# Designing a minibinder for ribosome-binding factor A

The target is ribosome-binding factor A from the Parcubacteria group.

Target sequence: MRKIKKGKLEEIIHRLAAEFARDTASDTSLLTITRVELSPTGKEAKIYFTTMPENRENAALKFLIRKIPEFRKYVRVKSRIGVVPRIDFTIDYGERNRQRLDELSKKE

Starting binder: MSRREARIYLRLMRRVAYLIFEAMQAVNASGLSEGEKRRLIKRLKDIHYLVQLAIIETKREMQ

Structure prediction before any mutation:
Amino acid sequence: MRKIKKGKLEEIIHRLAAEFARDTASDTSLLTITRVELSPTGKEAKIYFTTMPENRENAALKFLIRKIPEFRKYVRVKSRIGVVPRIDFTIDYGERNRQRLDELSKKE
Amino acid sequence: MSRREARIYLRLMRRVAYLIFEAMQAVNASGLSEGEKRRLIKRLKDIHYLVQLAIIETKREMQ
Repeated sequence: MRKIKKGKLEEIIHRLAAEFARDTASDTSLLTITRVELSPTGKEAKIYFTTMPENRENAALKFLIRKIPEFRKYVRVKSRIGVVPRIDFTIDYGERNRQRLDELSKKE
Repeated sequence: MSRREARIYLRLMRRVAYLIFEAMQAVNASGLSEGEKRRLIKRLKDIHYLVQLAIIETKREMQ
């Protein structure tokens, strides 16, 4: 079994999730993986995302949840880690709020 | 990179992601063939992936 430091595993999962979403998600919305957070034991990973347009976030969440088994296989194959963390996708409400504030500040 | 510079950079990367989204909308609304639309959308999503890598790296530096 291969052991990987927690910070490195977070980076690996983040890069693979962004790559996976690029290759599998809708062509009419933009899905951004914004953050990955591992549990203290490294056995669980929470993956945060936003969408453009914002109103597609629930559809994207359902899509990502359906794809968890495929994504876990993708991680296992690409990273060659022995035990892939349990995956939980969630909307990044903090980043979404920052996106809205940035858009509002653009008014002339 | 300072924390202030990182915050400015992240704000810029969010704006770049929004511009990519607008370009995707324009491509999808165009009169281009479905094949050309798919090709252009793929390229835009590849650029967006690079934006995501930049965000990842910058957030790491802030920790």

All structures and binding outcomes here come from computation, and none has been measured.

## The binder's two helices

The first design makes two replacements in the binder, Arg14Gln and His48Ala, and is expected to be a weaker binder than the start. Gln14 trades salt bridges with target Glu95 and Asp102 for hydrogen bonds to Glu95 and Gln99. Ala48 still reaches target Leu30 but loses the histidine's hydrogen bond to Thr32. Either loss could be responsible.

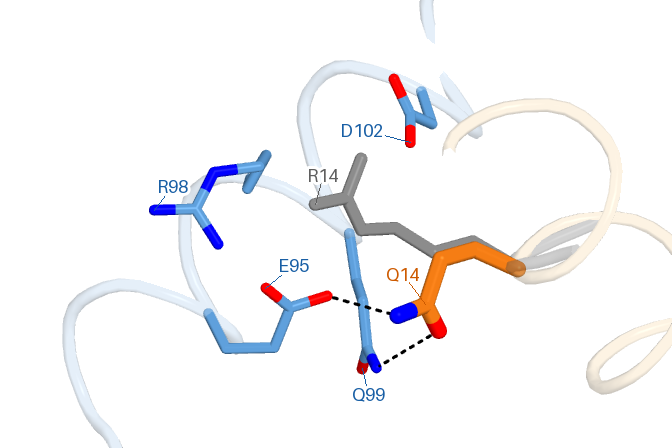
Arg14Gln near target Glu95, Arg98, Gln99 and Asp102, with the old side chain gray, the new one orange and target residues blue. Here and below, any dashes link polar atoms that lie close in one sampled model; the text counts only contacts that most of the models share.

Lys45Gln with Ile56Gly is predicted to be strongly deleterious. Lys45 normally hydrogen-bonds to the backbone of target Arg22, Ala25 and Ser26 and pairs with Asp27, while Ile56 rests against target His14 and Arg15. The replacements remove a charge and a hydrophobic side chain, but the variant cannot be placed reliably, so its contacts are unknown.

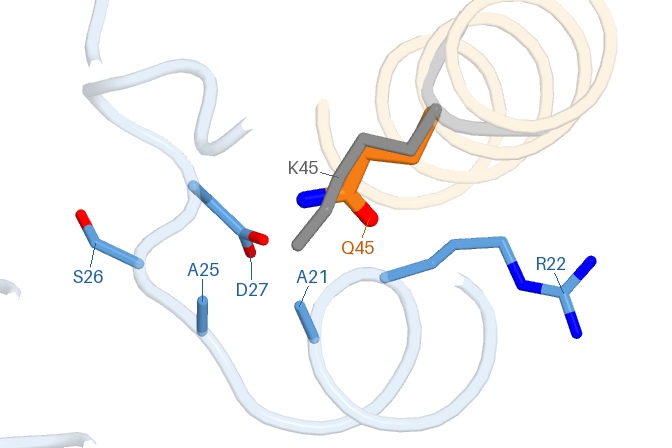
Lys45Gln laid onto the earlier design's pose, near target Arg22, Ala25, Ser26 and Asp27.

Ile56Met alone is predicted to be beneficial. The side chain keeps its contact with target His14 and reaches Glu11 in place of Arg15. Flexible, unbranched methionine may fit this stretch of target helix more easily. This becomes the best design so far.

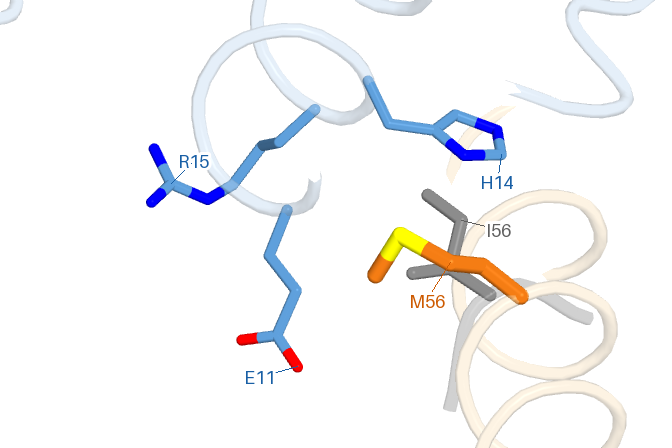
Ile56Met beside target Glu11, His14 and Arg15.

## Around target Arg22 and the neighboring loop

With Tyr49Trp and Met56Lys added, the expectation is a much weaker binder. Trp49 still meets target Ala18 and Arg22 but loses the tyrosine's hydrogen bond to Glu19, and binder Lys45 loses its hold on Arg22. The bulky ring may disturb its neighbors, though the lysine could also contribute. Its new salt bridge to target Glu11 does not rescue the pair.

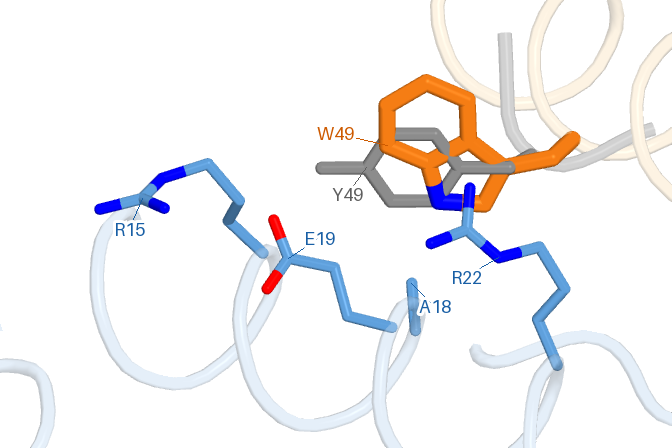
Tyr49Trp beside target Ala18, Glu19 and Arg22.

Combining His48Tyr and Tyr49Arg is predicted to be highly deleterious. Tyr48 preserves the contacts with target Leu30 and Thr32. Arg49, however, gives up target Ala18 and Glu19 and puts a positive charge beside Arg22, while binder Lys45 again loses contact with that arginine. Repulsion is a plausible cause.

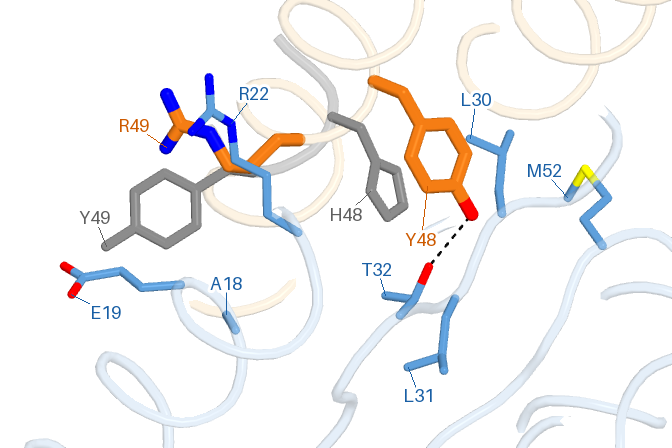
His48Tyr and Tyr49Arg near target Ala18, Glu19, Arg22, Leu30 and Thr32.

The design carrying Ala17Arg and Lys45Glu is expected to bind far more weakly. Arg17 gains a salt bridge to target Glu95 and a hydrogen bond to Gln99, where alanine had only grazed the target. Glu45 merely leans on target Arg22, without the backbone hydrogen bonds or the Asp27 salt bridge. A carboxylate cannot donate to backbone carbonyls, which makes it the likelier culprit.

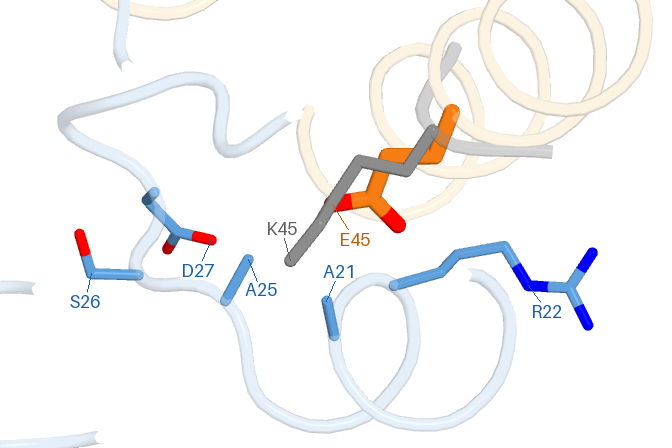
Lys45Glu near target Arg22, Ala25, Ser26 and Asp27.

On its own, Tyr49Arg is predicted to be strongly deleterious, so the earlier pair did not need His48Tyr to suffer. This time Arg49 forms a salt bridge with target Glu19, but it still sits near Arg22 and leaves Ala18. Binder Lys45 and Gln52 also each lose a hydrogen bond to target backbone. One favorable charge pair apparently cannot offset all this.

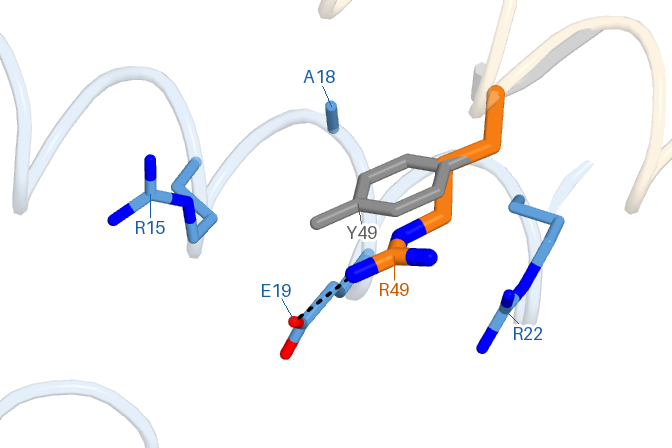
Tyr49Arg beside target Ala18, Glu19 and Arg22.

Lys45Leu, also made alone, gives what is expected to be a much weaker binder. No dependable pose emerges, so the explanation rests on the original contacts. Leucine offers a hydrophobic chain but no charged amino group, suggesting that lysine's bonds to the target backbone and Asp27 are what matter.

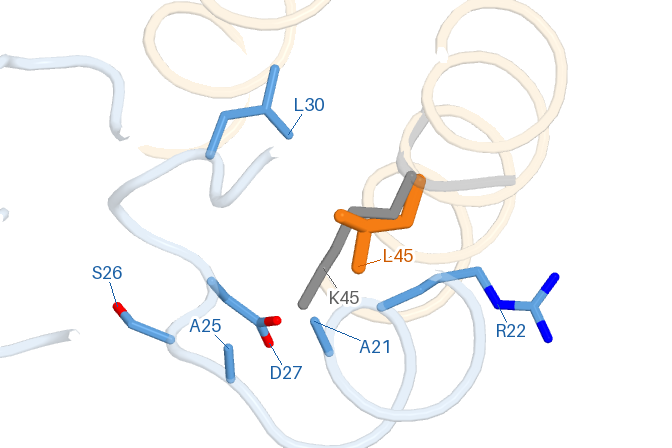
Lys45Leu laid onto the earlier design's pose, near target Arg22, Ala25, Ser26 and Asp27.

## The target's strands and flanking helices

Arg14Met together with Gln52Arg is predicted to be severely deleterious. Met14 loses the salt bridge to target Glu95 and finds no lasting partner. Arg52 stays against target Thr32 but drops the hydrogen bond to the Ile33 backbone, and binder His48 and Lys59 lose their bonds to the same strand. The damage cannot be assigned to one replacement.

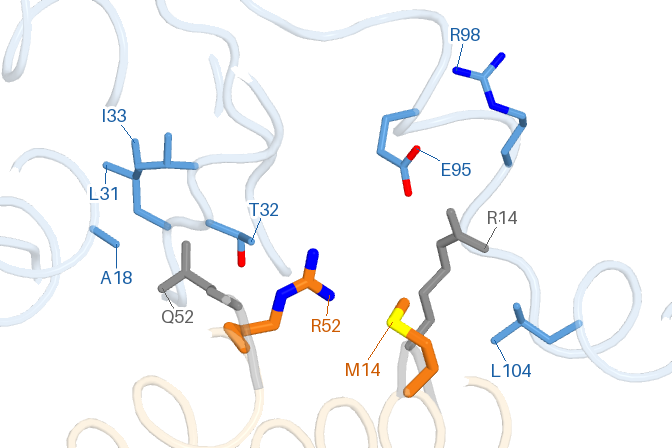
Arg14Met and Gln52Arg near target Thr32, Ile33, Glu95 and Arg98.

Glu22Lys plus Asp46Asn is expected to make a stronger binder. Binder position 22 has no stable target contact in either form, and Asn46 only brushes target Arg22, where aspartate made a salt bridge. The contacts do not explain the gain, though that bridge appears dispensable. Both replacements join Met56 in the best design so far.

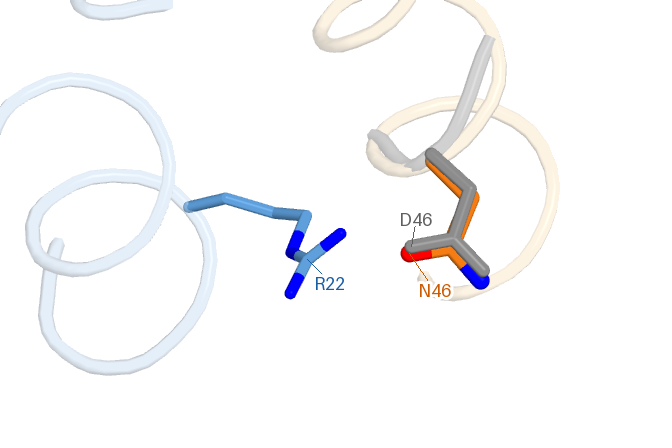
Asp46Asn beside target Arg22.

Next come Tyr18Val and Tyr49Val, which together are predicted to be beneficial. Val18 keeps target Met52 while letting go of Glu103 and Lys106. Val49 covers target Ala18, Glu19 and Arg22, just as tyrosine did. A compact, uncharged side chain may suit this spot better than tryptophan or arginine, but neither valine is tested alone. Both are carried forward in the best design so far.

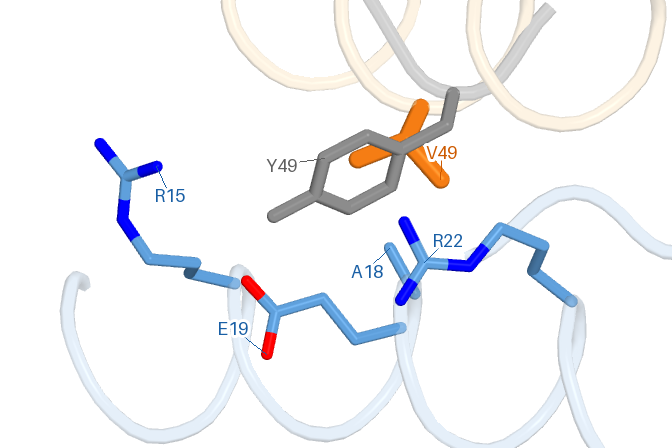
Tyr49Val beside target Ala18, Glu19 and Arg22.

## The Leu30 and Met52 patch and the interface edges

A weaker binder is expected from Phe21His with Leu53Thr. Phe21 spans target Leu30, Met52 and Pro53, whereas His21 keeps only Met52, adding a hydrogen bond to its backbone. Thr53 loses leucine's contact with target Arg15 and scarcely reaches His14. Both replacements reduce hydrophobic contact, which may account for the result.

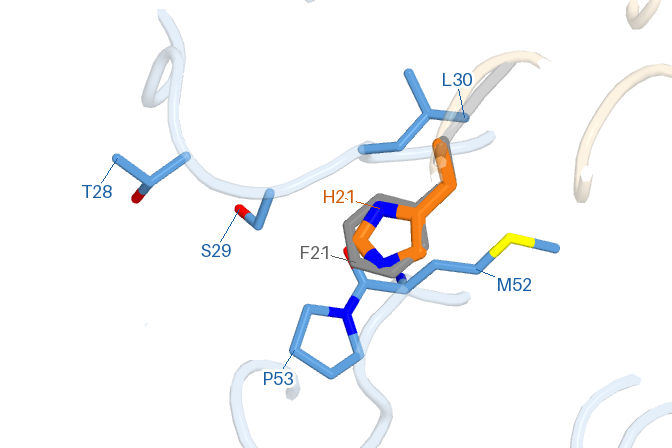
Phe21His near target Leu30, Met52 and Pro53.

Arg7Glu and Glu61Gln together are predicted to be neutral. Neither binder position holds a steady contact with the target before or after, which fits their tolerance of changed charges. The pair is not kept.

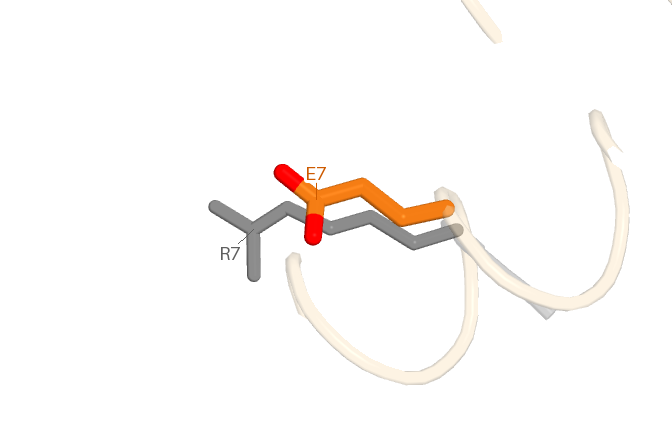
Arg7Glu, with no target residue close enough to be drawn.

Binding is also expected to stay about the same with Arg15Lys and Leu53Phe. Binder position 15 loses only a marginal contact with target Lys106. Phe53 keeps target Arg15 and adds Glu19, and binder Glu57 gains a salt bridge to that arginine. Meanwhile, binder Val49 leaves target Ala18 and binder Arg60 loses its bridge to Glu10. Gains and losses may cancel, and the best design so far stands.

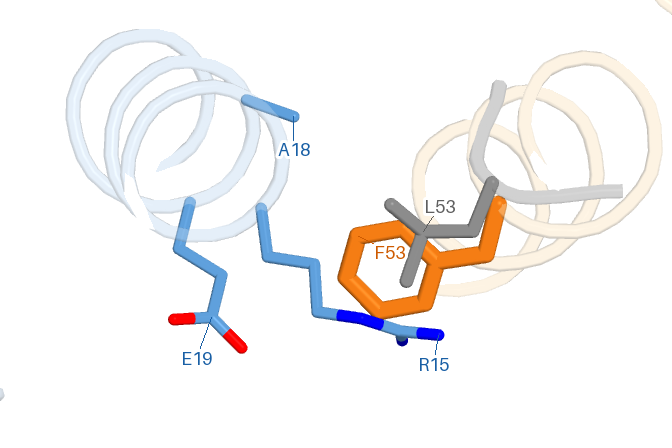
Leu53Phe beside target Arg15, Ala18 and Glu19.

For Phe21Leu with Leu53Tyr, the predicted effect is strongly deleterious. Leu21 retains target Leu30 and Met52 but touches Ser29 instead of Pro53. Tyr53 stays on target Arg15 and hydrogen-bonds to Glu19. Since the previous design tolerates a ring at position 53, suspicion falls on position 21.

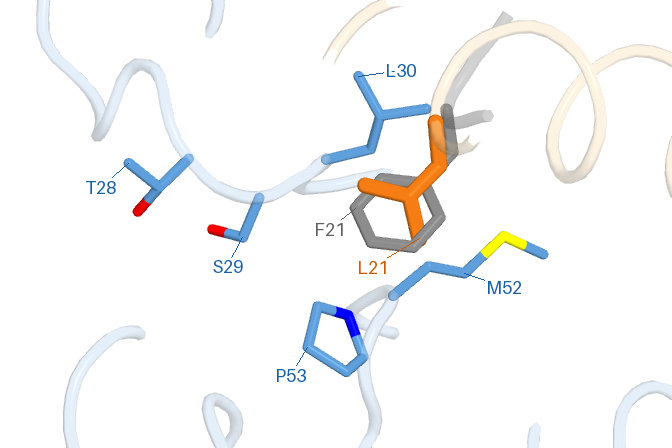
Phe21Leu near target Ser29, Leu30, Met52 and Pro53.

The design with Val18Leu and Met24Gln is expected to be a weaker binder. Leu18 keeps target Met52 and adds Glu103. Gln24 exchanges methionine's contact with target Leu30 for hydrogen bonds to the backbone of Asp27 and Ser29. Those bonds, which compete with water, may be worth less than covering Leu30, although the leucine could share the blame.

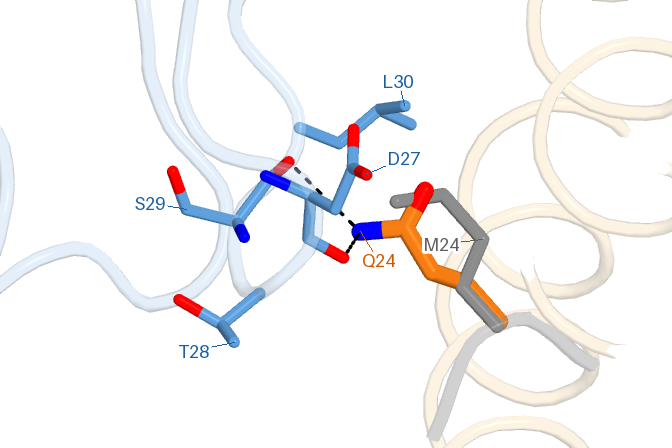
Met24Gln near target Asp27, Ser29 and Leu30.

Pairing Arg14Tyr with Glu57Asp is predicted to be deleterious. Tyr14 lies against target Thr34 and Glu95 but cannot form a salt bridge, and binder position 57 has no persistent contact either way. The lost charge pair is the simpler explanation, consistent with the glutamine and methionine designs at position 14.

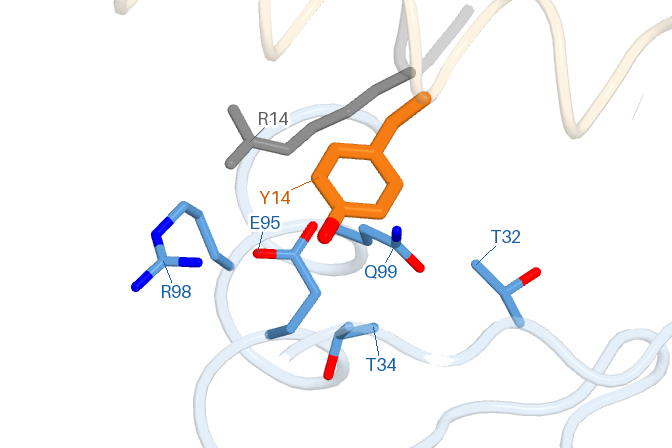
Arg14Tyr near target Thr34, Glu95 and Arg98.

Phe21Leu by itself is expected to yield a far weaker binder. Again leucine reaches target Ser29 instead of Pro53, and here binder Asn28 also loses its hydrogen bond to the target's Asp27 backbone. This replacement is enough to cause a large drop without Leu53Tyr. Both leucine and histidine miss Pro53, suggesting that the patch needs a broad hydrophobic ring.

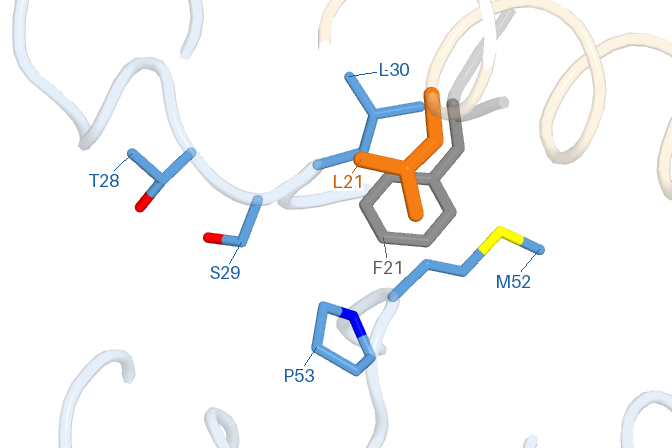
Phe21Leu as a single replacement, near target Ser29, Leu30, Met52 and Pro53.

Ile41Leu is predicted to be neutral. Both isomers rest against target Asp27. Binder Met24 gains a contact there, while binder Ile20 leaves target Leu30 and binder Lys45 loses its bond to the Ser26 backbone. These shifts seem to matter little overall, and isoleucine stays.

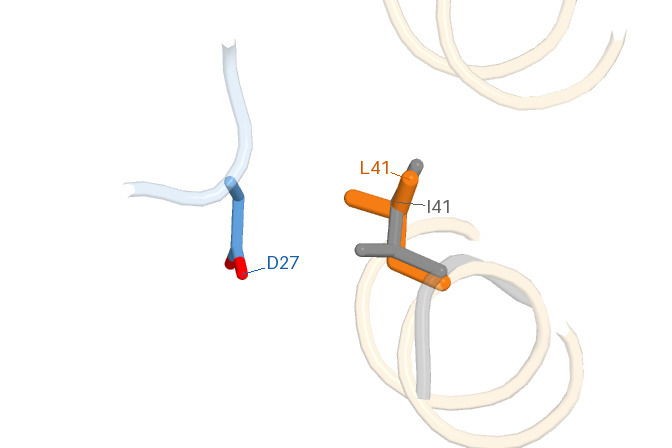
Ile41Leu beside target Asp27.

## What this target wants from a binder

The best design overall carries Tyr18Val, Glu22Lys, Asp46Asn, Tyr49Val and Ile56Met. It has a confidently modelled interface and is expected to be a much stronger binder than the start.

Final binder: MSRREARIYLRLMRRVAVLIFKAMQAVNASGLSEGEKRRLIKRLKNIHVLVQLAIMETKREMQ

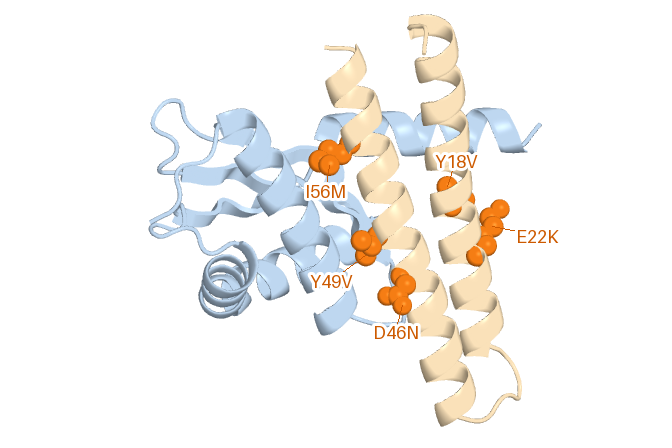
The final complex, with the target pale blue, the binder pale orange and side chains that differ from the start as orange spheres.

The clearest predicted preferences are for binder Lys45, which bonds to the target backbone at Arg22, Ala25 and Ser26 and pairs with Asp27, and Phe21, which covers target Leu30, Met52 and Pro53. Leucine at either position is strongly deleterious in the predictions, as is arginine at position 49, beside target Arg22.

Facing that target helix, the predictions favor methionine at binder position 56 and an uncharged residue at 49, where valine serves well alongside Val18. Evidence from paired replacements, which is less certain, supports keeping Arg14 for target Glu95, Met24 for Leu30, and His48 and Gln52 for hydrogen bonds to Thr32 and Ile33. Positions 7, 41 and 61 tolerate the changes tried, and position 53 accepts phenylalanine in one pairing.

Above all, the predictions favor preserving hydrophobic cover and the bonds made by Lys45. Avoid trading these for a new salt bridge or hydrogen bond, since several designs gain one and are still expected to bind more weakly.